The target is a DUF465 domain-containing protein from Sphingomonadales.

Target sequence (residues unprefixed): MSHTPHELVDLFPLATQKIHDLKQSDTHFATLADRYHMLNRHIHRIDTGIEAASDDRTEALKKERLSLLDAVSAALDHAPPSAS

Starting antibody Fv (heavy chain H: and light chain L:, each numbered sequentially): VH: QVQLVQSGAEVKKPGASVKVSCKASGYNFLYSYLNWVRQAPGQGLEWMGDIFIEFGFTQYDKKFQGRVTMTRDTSISTAYMELSRLRSDDTAVYYCARLAQSGSSDFSMDVWGQGTTVTVSS VL: DIQMTQSPSFLSASVGDRVTITCRASQGIEDELAWYQQKPEKAPKRLIYAADNLASGVPSRFSGSGSGTEFTLTISSLQPEDFATYYCQQYYFISPTFGQGTKLEIK

This is the structural model for those sequences.
Amino acid sequence: MSHTPHELVDLFPLATQKIHDLKQSDTHFATLADRYHMLNRHIHRIDTGIEAASDDRTEALKKERLSLLDAVSAALDHAPPSAS
Amino acid sequence: QVQLVQSGAEVKKPGASVKVSCKASGYNFLYSYLNWVRQAPGQGLEWMGDIFIEFGFTQYDKKFQGRVTMTRDTSISTAYMELSRLRSDDTAVYYCARLAQSGSSDFSMDVWGQGTTVTVSS
Amino acid sequence: DIQMTQSPSFLSASVGDRVTITCRASQGIEDELAWYQQKPEKAPKRLIYAADNLASGVPSRFSGSGSGTEFTLTISSLQPEDFATYYCQQYYFISPTFGQGTKLEIK
């Protein structure tokens, strides 16, 4: 399992293959997933004390992560699987 | 051919504002993240902030918080950086730079605009 | 804030020389480090990403190595077009930071 909590495969365990397939076939999904991963890693480092951030900045990052998660979730619900 | 083309040189007086544009072509602007970096004469590179184009989310370095605003107009594939209350030490070349689109280990700046010289003098 | 310290700040070398530039991070950044080349009055150009990956179109005489806190950029046989200023940059933390630069000049 991932060392970083809240990764997309942790949040959508039944869609792991769909996530991997969409990242290869759908440029928009790949961008959302990459941004989510980047932001999630930063938030985790802040939460564990490796990276410093103000409370306001941390809250802004978490709101961005939530917005990305909503977009990823919508894409998973609406996009058909693509052949890989 | 991915390109970032910036607006022309600006000369400003202290206390004014400047708005630099960065027009993207050759890739999907909406699905990108742009950085703004400046360089004072004879000095190194200084990160100012970034913007996630699709949602307009911004973050700014603490040095510029309160004076910088980063925006975009997706209809013309253009990002903007506005710096207010200019001082003489804001004289610099201002660059936009795209965050690389790859796996989790490559979030470097892979494409840079040509730079916009902003001179602040009385 | 993470500090990126380059060594040396200034380097004089001849065409054909092997040169090495070092970058030290004040905290561990794994391999999330890039190298940029900047010629006078030009934008930076990315050379290396993820510490040791050569960017597309960059000559193979450039190489990077390191992880954690210590990183190097090596030019195996210096060419006339390589005289420039070189910057390292970490992208491990949310606020990227650059080294102060290393100016490489003709001896």

All structures and binding changes described here are computational predictions, not experimental observations.

The first variant combines Y to F at position L:92 with F to S at position L:93. The tyrosine hydrogen-bonds to R45, and the phenylalanine rests against I50 and E51. The variant is predicted to bind about as well as the starting design, which remains the baseline. L:F92 loses the side-chain hydrogen bond but keeps its backbone bonds and reaches I50, while L:S93 bonds to E51 and L:E30 pairs with R45. Gains and losses may cancel.

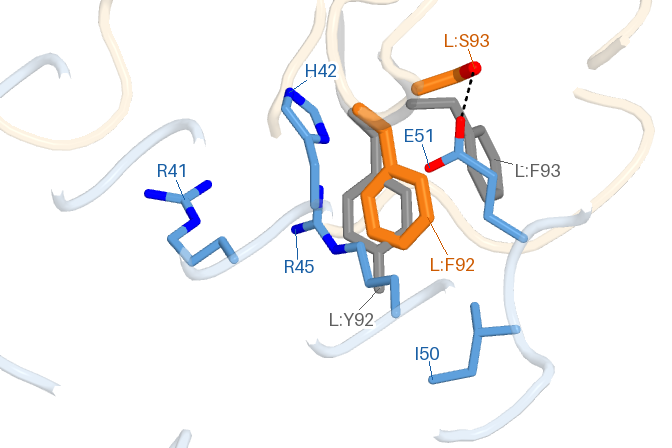
Y to F at L:92 and F to S at L:93, with old side chains gray, new ones orange, and target residues including R45, I50 and E51 blue. In every panel, a dashed line is a polar contact in that particular model; the description keeps to bonds found in a majority of the models.

The mutation Y to H at position H:33 replaces a ring lying against R35 and M38. It seems to help predicted binding and enters the baseline. Histidine keeps both contacts and adds a hydrogen bond to R35, perhaps because its smaller ring places an acceptor nitrogen near the arginine.

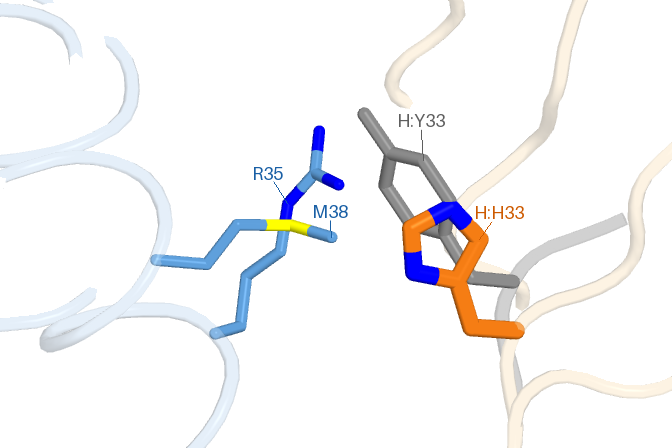
Y to H at H:33, beside R35 and M38.

Next, H to E at position H:33 puts a carboxylate in place of the ring touching R35 and M38. The computed effect is strongly unfavorable, so histidine stays. The binder adopts a different pose, with glutamate touching M38, pairing with R41 and hydrogen-bonding to H42. A new salt bridge apparently cannot make up for losing the original arrangement.

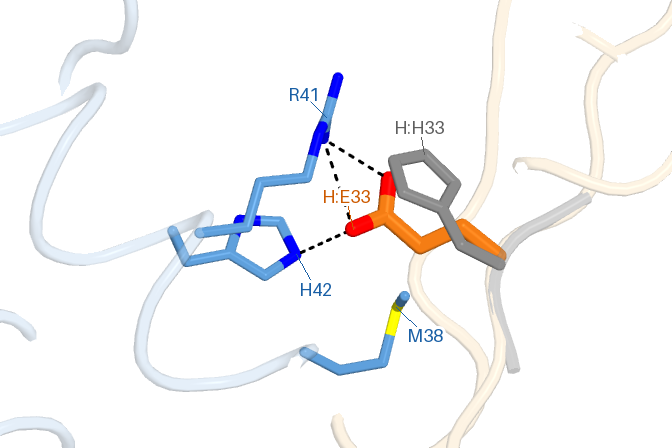
H to E at H:33, with M38, R41 and H42, and the old binder overlaid on the new pose.

Changing Y to F at position H:31 removes the hydroxyl from a residue contacting T27, H28 and T31. Predicted binding is flat, and the baseline stands. Phenylalanine preserves these contacts and the backbone hydrogen bond to T31, suggesting that the hydroxyl contributes little.

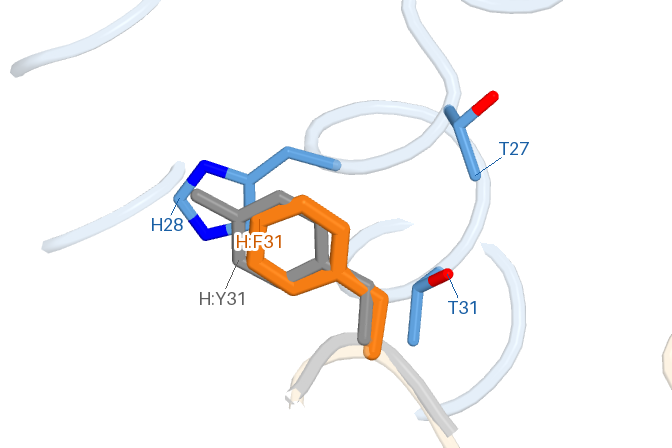
Y to F at H:31, beside T27, H28 and T31.

Another variant pairs F to Q at position H:52 with E to D at position L:32. The phenylalanine sits against T31, R35 and L68, while the glutamate forms salt bridges with R41 and R45. In the model, the variant ends up binding worse and is dropped. H:Q52 only grazes R35 and E64, L:D32 reaches R41 alone, and H:H33 leaves M38. Either the missing ring or the shorter acid could be responsible.

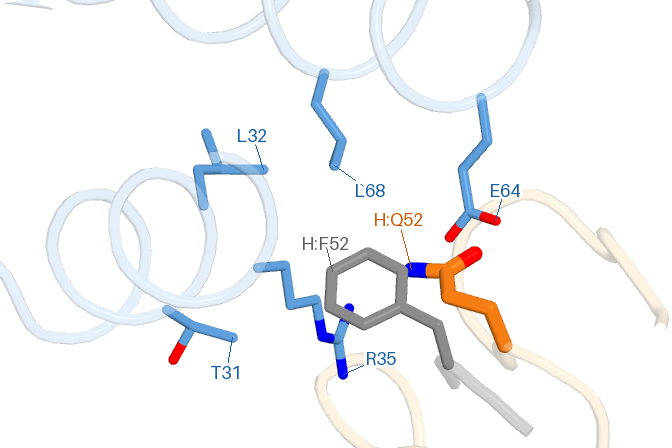
F to Q at H:52, among T31, L32, R35, E64 and L68.

The same ring is replaced by F to E at position H:52, together with S to H at position H:105, where serine brushes H37 and R41. The prediction is strongly unfavorable, and neither mutation is kept. H:E52 forms a salt bridge with R35, and H:H105 finds no lasting partner. Meanwhile H:H33 loses its R35 hydrogen bond and M38 contact, and H:F55 leaves L32. Charge pairing seems a poor substitute for nonpolar packing here, although neither mutation is isolated.

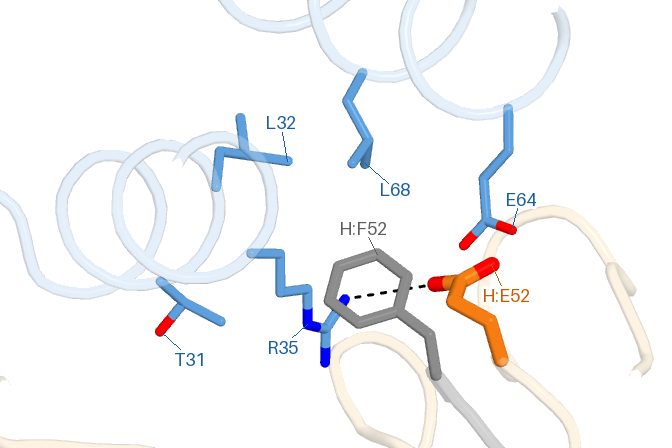
F to E at H:52, among T31, L32, R35, E64 and L68.

The mutation F to N at position L:93 removes the ring beside I50 and E51. This variant is expected to bind about the same and is not adopted. Asparagine retains only E51, but L:Y92 picks up I50 amid several neighboring adjustments, which may compensate.

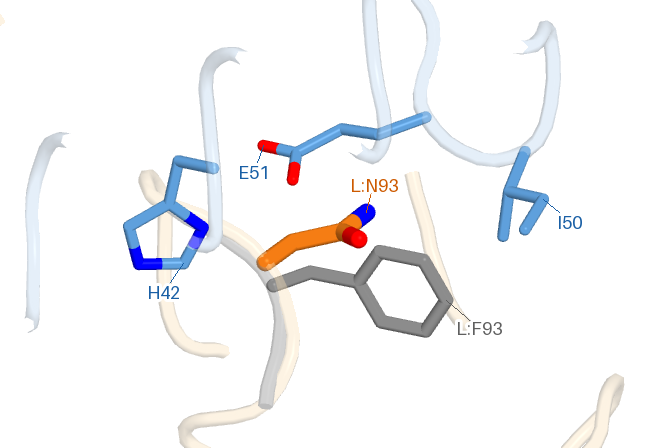
F to N at L:93, beside H42, I50 and E51.

Changing G to S at position H:103 adds a side chain where the backbone hydrogen-bonds to D34. The mutation appears neutral in the model, so glycine stays. Serine makes no persistent contact, and H:H33 loses M38. The contacts do not explain why these losses are tolerated.

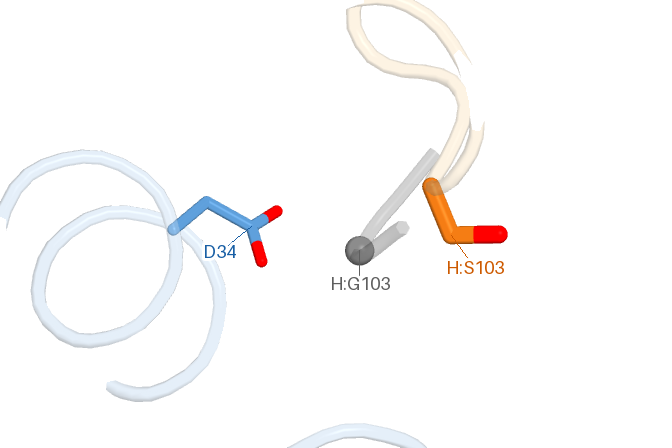
G to S at H:103, near D34.

Next door, S to A at position H:102 alters a residue that only skims D34. The computed effect is negligible, leaving the baseline unchanged. Alanine has no stable contact, and there was probably little to lose.

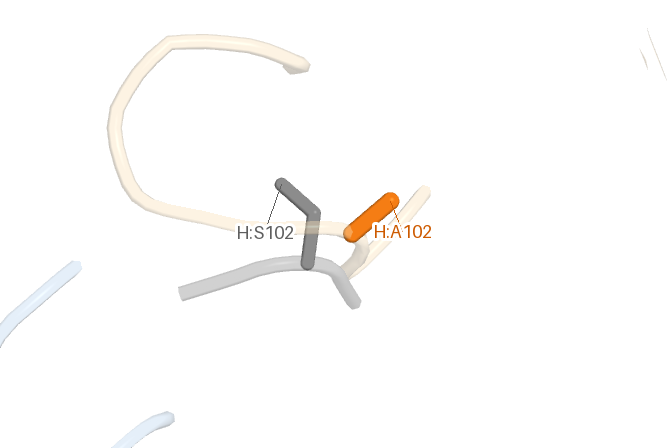
S to A at H:102, with no target residue near enough to draw.

The next variant joins F to T at position H:57 with I to L at position L:94. The phenylalanine lies against E64 and S67, and the isoleucine against H42, E51 and L61. Predicted binding is up, and both mutations enter the baseline. H:T57 hydrogen-bonds to E64 while H:F55 takes over S67. L:L94 keeps the old contacts, reaches R57 and adds a backbone hydrogen bond to H42. A hydroxyl plausibly suits the acidic E64, and leucine's branching may fit better, but the credit cannot be divided.

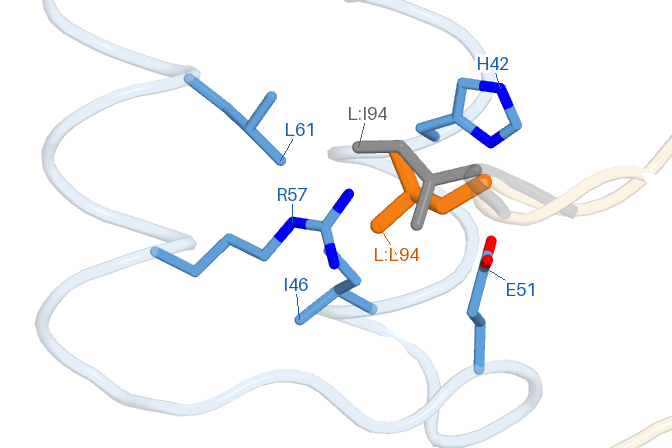
I to L at L:94, among H42, I46, E51, R57 and L61.

The mutation L to I at position H:99 reshapes a side chain resting on M38. The modelled variant ends up binding about as well as before, and leucine stays. Isoleucine scarcely reaches M38, suggesting that close contact from this position is dispensable.

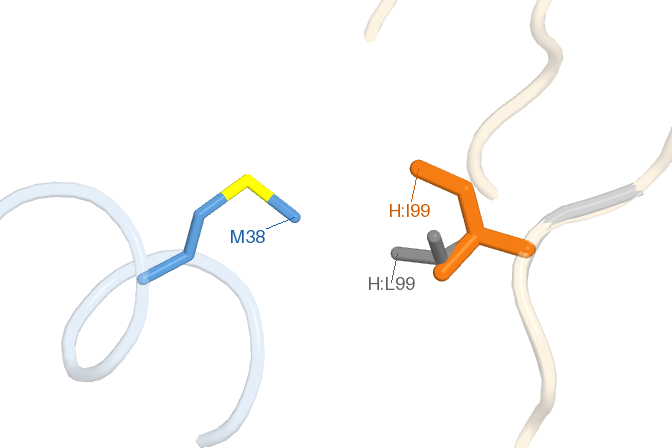
L to I at H:99, beside M38.

Changing Y to W at position L:92 enlarges the ring lying along R45. The prediction is neutral, so tyrosine remains. Tryptophan keeps both that contact and the backbone hydrogen bond to R45, and its extra surface apparently adds little.

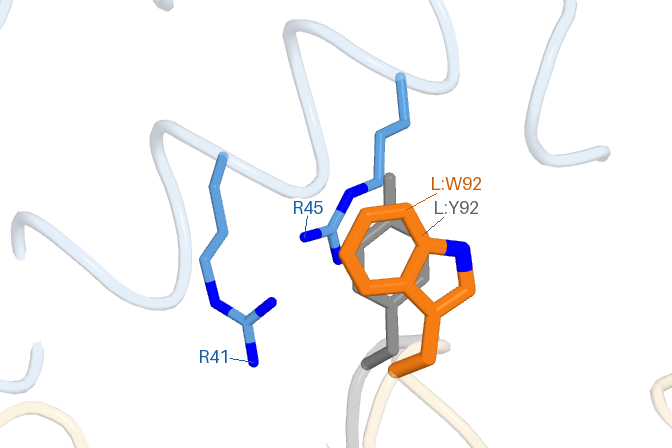
Y to W at L:92, beside R41 and R45.

With E to N at position L:30, a residue with no consistent target contact in this baseline loses its charge. The variant is predicted to bind about the same and is set aside. Asparagine is equally unengaged, which suggests a peripheral position, although L:F93 loses touch with I50.

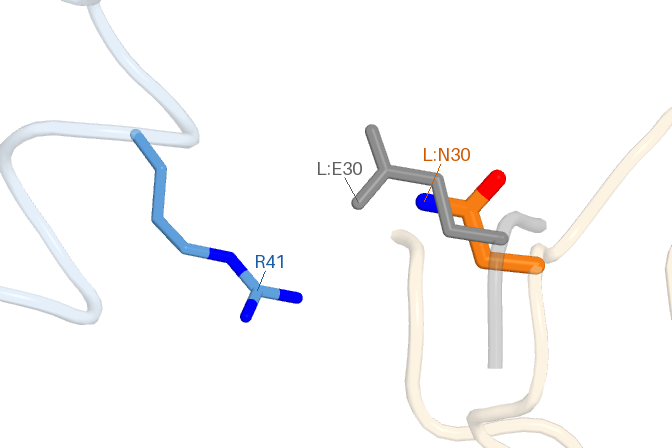
E to N at L:30, near R41.

The mutation F to Y at position H:107 adds a hydroxyl to a ring touching D34, H37 and M38. It seems neutral for predicted binding, and the baseline holds. Tyrosine keeps M38 and hydrogen-bonds to the D34 backbone. That bond may be offset by reduced packing, here and at H:L99 and L:F93.

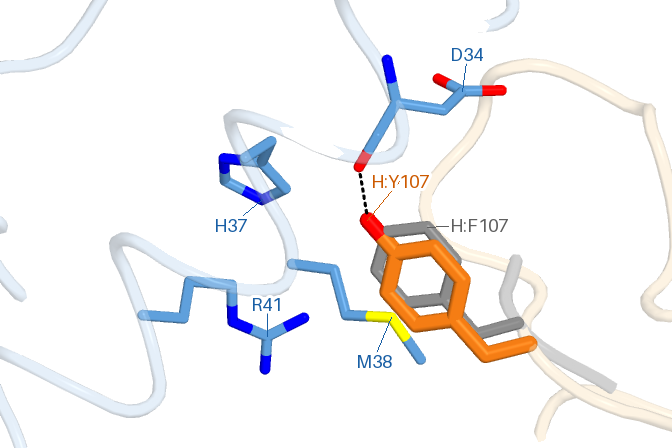
F to Y at H:107, among D34, H37, M38 and R41.

A further variant combines F to T at position H:52 with F to N at position L:93, removing one ring from T31, R35 and L68 and another from I50 and E51. The computed effect is strongly unfavorable, and both rings stay. The pose shifts, leaving H:T52 against E64 and L:N93 against E51, while H:E54 and H:T57 lose their hydrogen bonds to H28 and E64. Since the light-chain mutation alone was neutral on an earlier baseline, H:52 is the likelier cause.

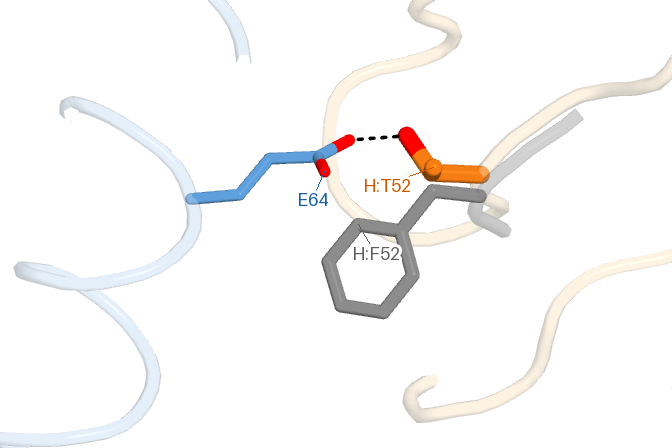
F to T at H:52, with E64, and the old binder overlaid on the new pose.

On its own, F to W at position H:52 offers T31, R35 and L68 a larger ring. Predicted binding is down, so phenylalanine is retained. Tryptophan trades T31 for E64, H:T57 loses its bond to E64, and H:F55 leaves S67 and L68. The added bulk probably crowds its neighbors, implying that size matters as well as aromatic character.

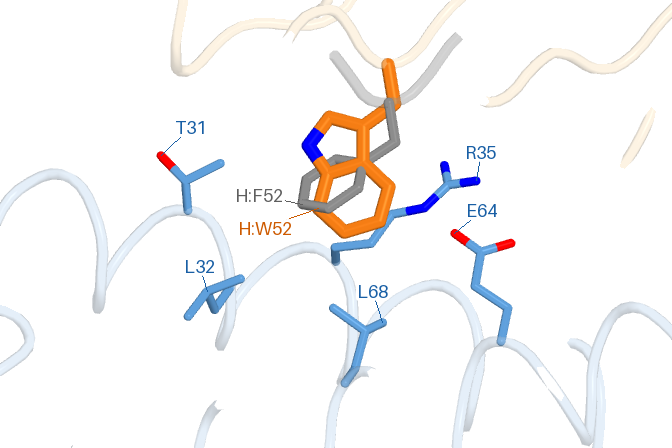
F to W at H:52, among T31, L32, R35, E64 and L68.

Changing Q to I at position H:59 replaces a polar side chain in only glancing contact with R35, M38, L39, R57 and L61. In the model, the variant ends up binding better and becomes the baseline. Isoleucine settles against L61, although H:L99 loses M38. A firm hydrophobic contact is probably worth more here than several marginal ones.

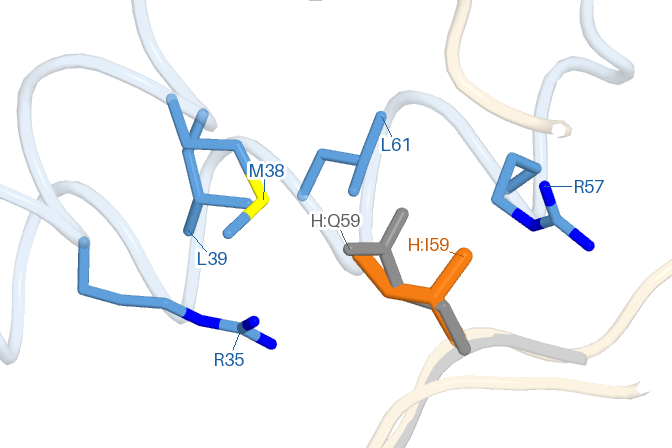
Q to I at H:59, among R35, M38, L39, R57 and L61.

The best design carries Y to H at H:33, F to T at H:57, Q to I at H:59 and I to L at L:94. It is predicted to bind far better than the starting Fv, with a confidently modelled interface.

Final sequence: VH: QVQLVQSGAEVKKPGASVKVSCKASGYNFLYSHLNWVRQAPGQGLEWMGDIFIEFGTTIYDKKFQGRVTMTRDTSISTAYMELSRLRSDDTAVYYCARLAQSGSSDFSMDVWGQGTTVTVSS VL: DIQMTQSPSFLSASVGDRVTITCRASQGIEDELAWYQQKPEKAPKRLIYAADNLASGVPSRFSGSGSGTEFTLTISSLQPEDFATYYCQQYYFLSPTFGQGTKLEIK

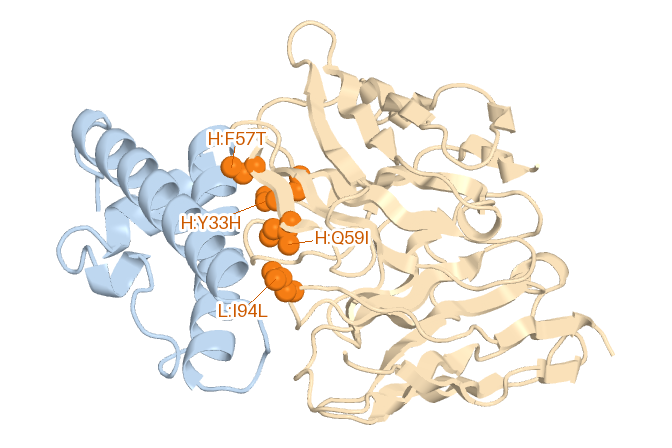
The final complex, with the target pale blue, the binder pale orange and the mutated side chains as orange spheres.

Against this target, the predictions favor aromatic residues at H:31, H:52 and H:55, covering the helical surface around T31, L32, R35 and L68. Phenylalanine is preferred at H:52, where every variant carrying a polar, acidic or larger replacement fares worse. Beside R35, which also pairs with H:D50, they favor histidine at H:33, although its hydrogen bond is absent from the final model. Aliphatic side chains at H:59 and L:94 meet L61, and a small hydroxyl residue at H:57 meets E64, with the H:57 and L:94 choices supported only as a pair. The light chain also supplies an acid at L:32 for R41 and backbone hydrogen bonds from L:92 and L:94 to R45, H42 and E51.

The mutations tried at H:31, L:30, L:92 and L:93, and the single mutations in the third heavy-chain binding loop, bring no clear predicted gain. Above all, the predictions discourage giving up the rings at H:33 and H:52, even in exchange for a salt bridge to one of the target's arginines.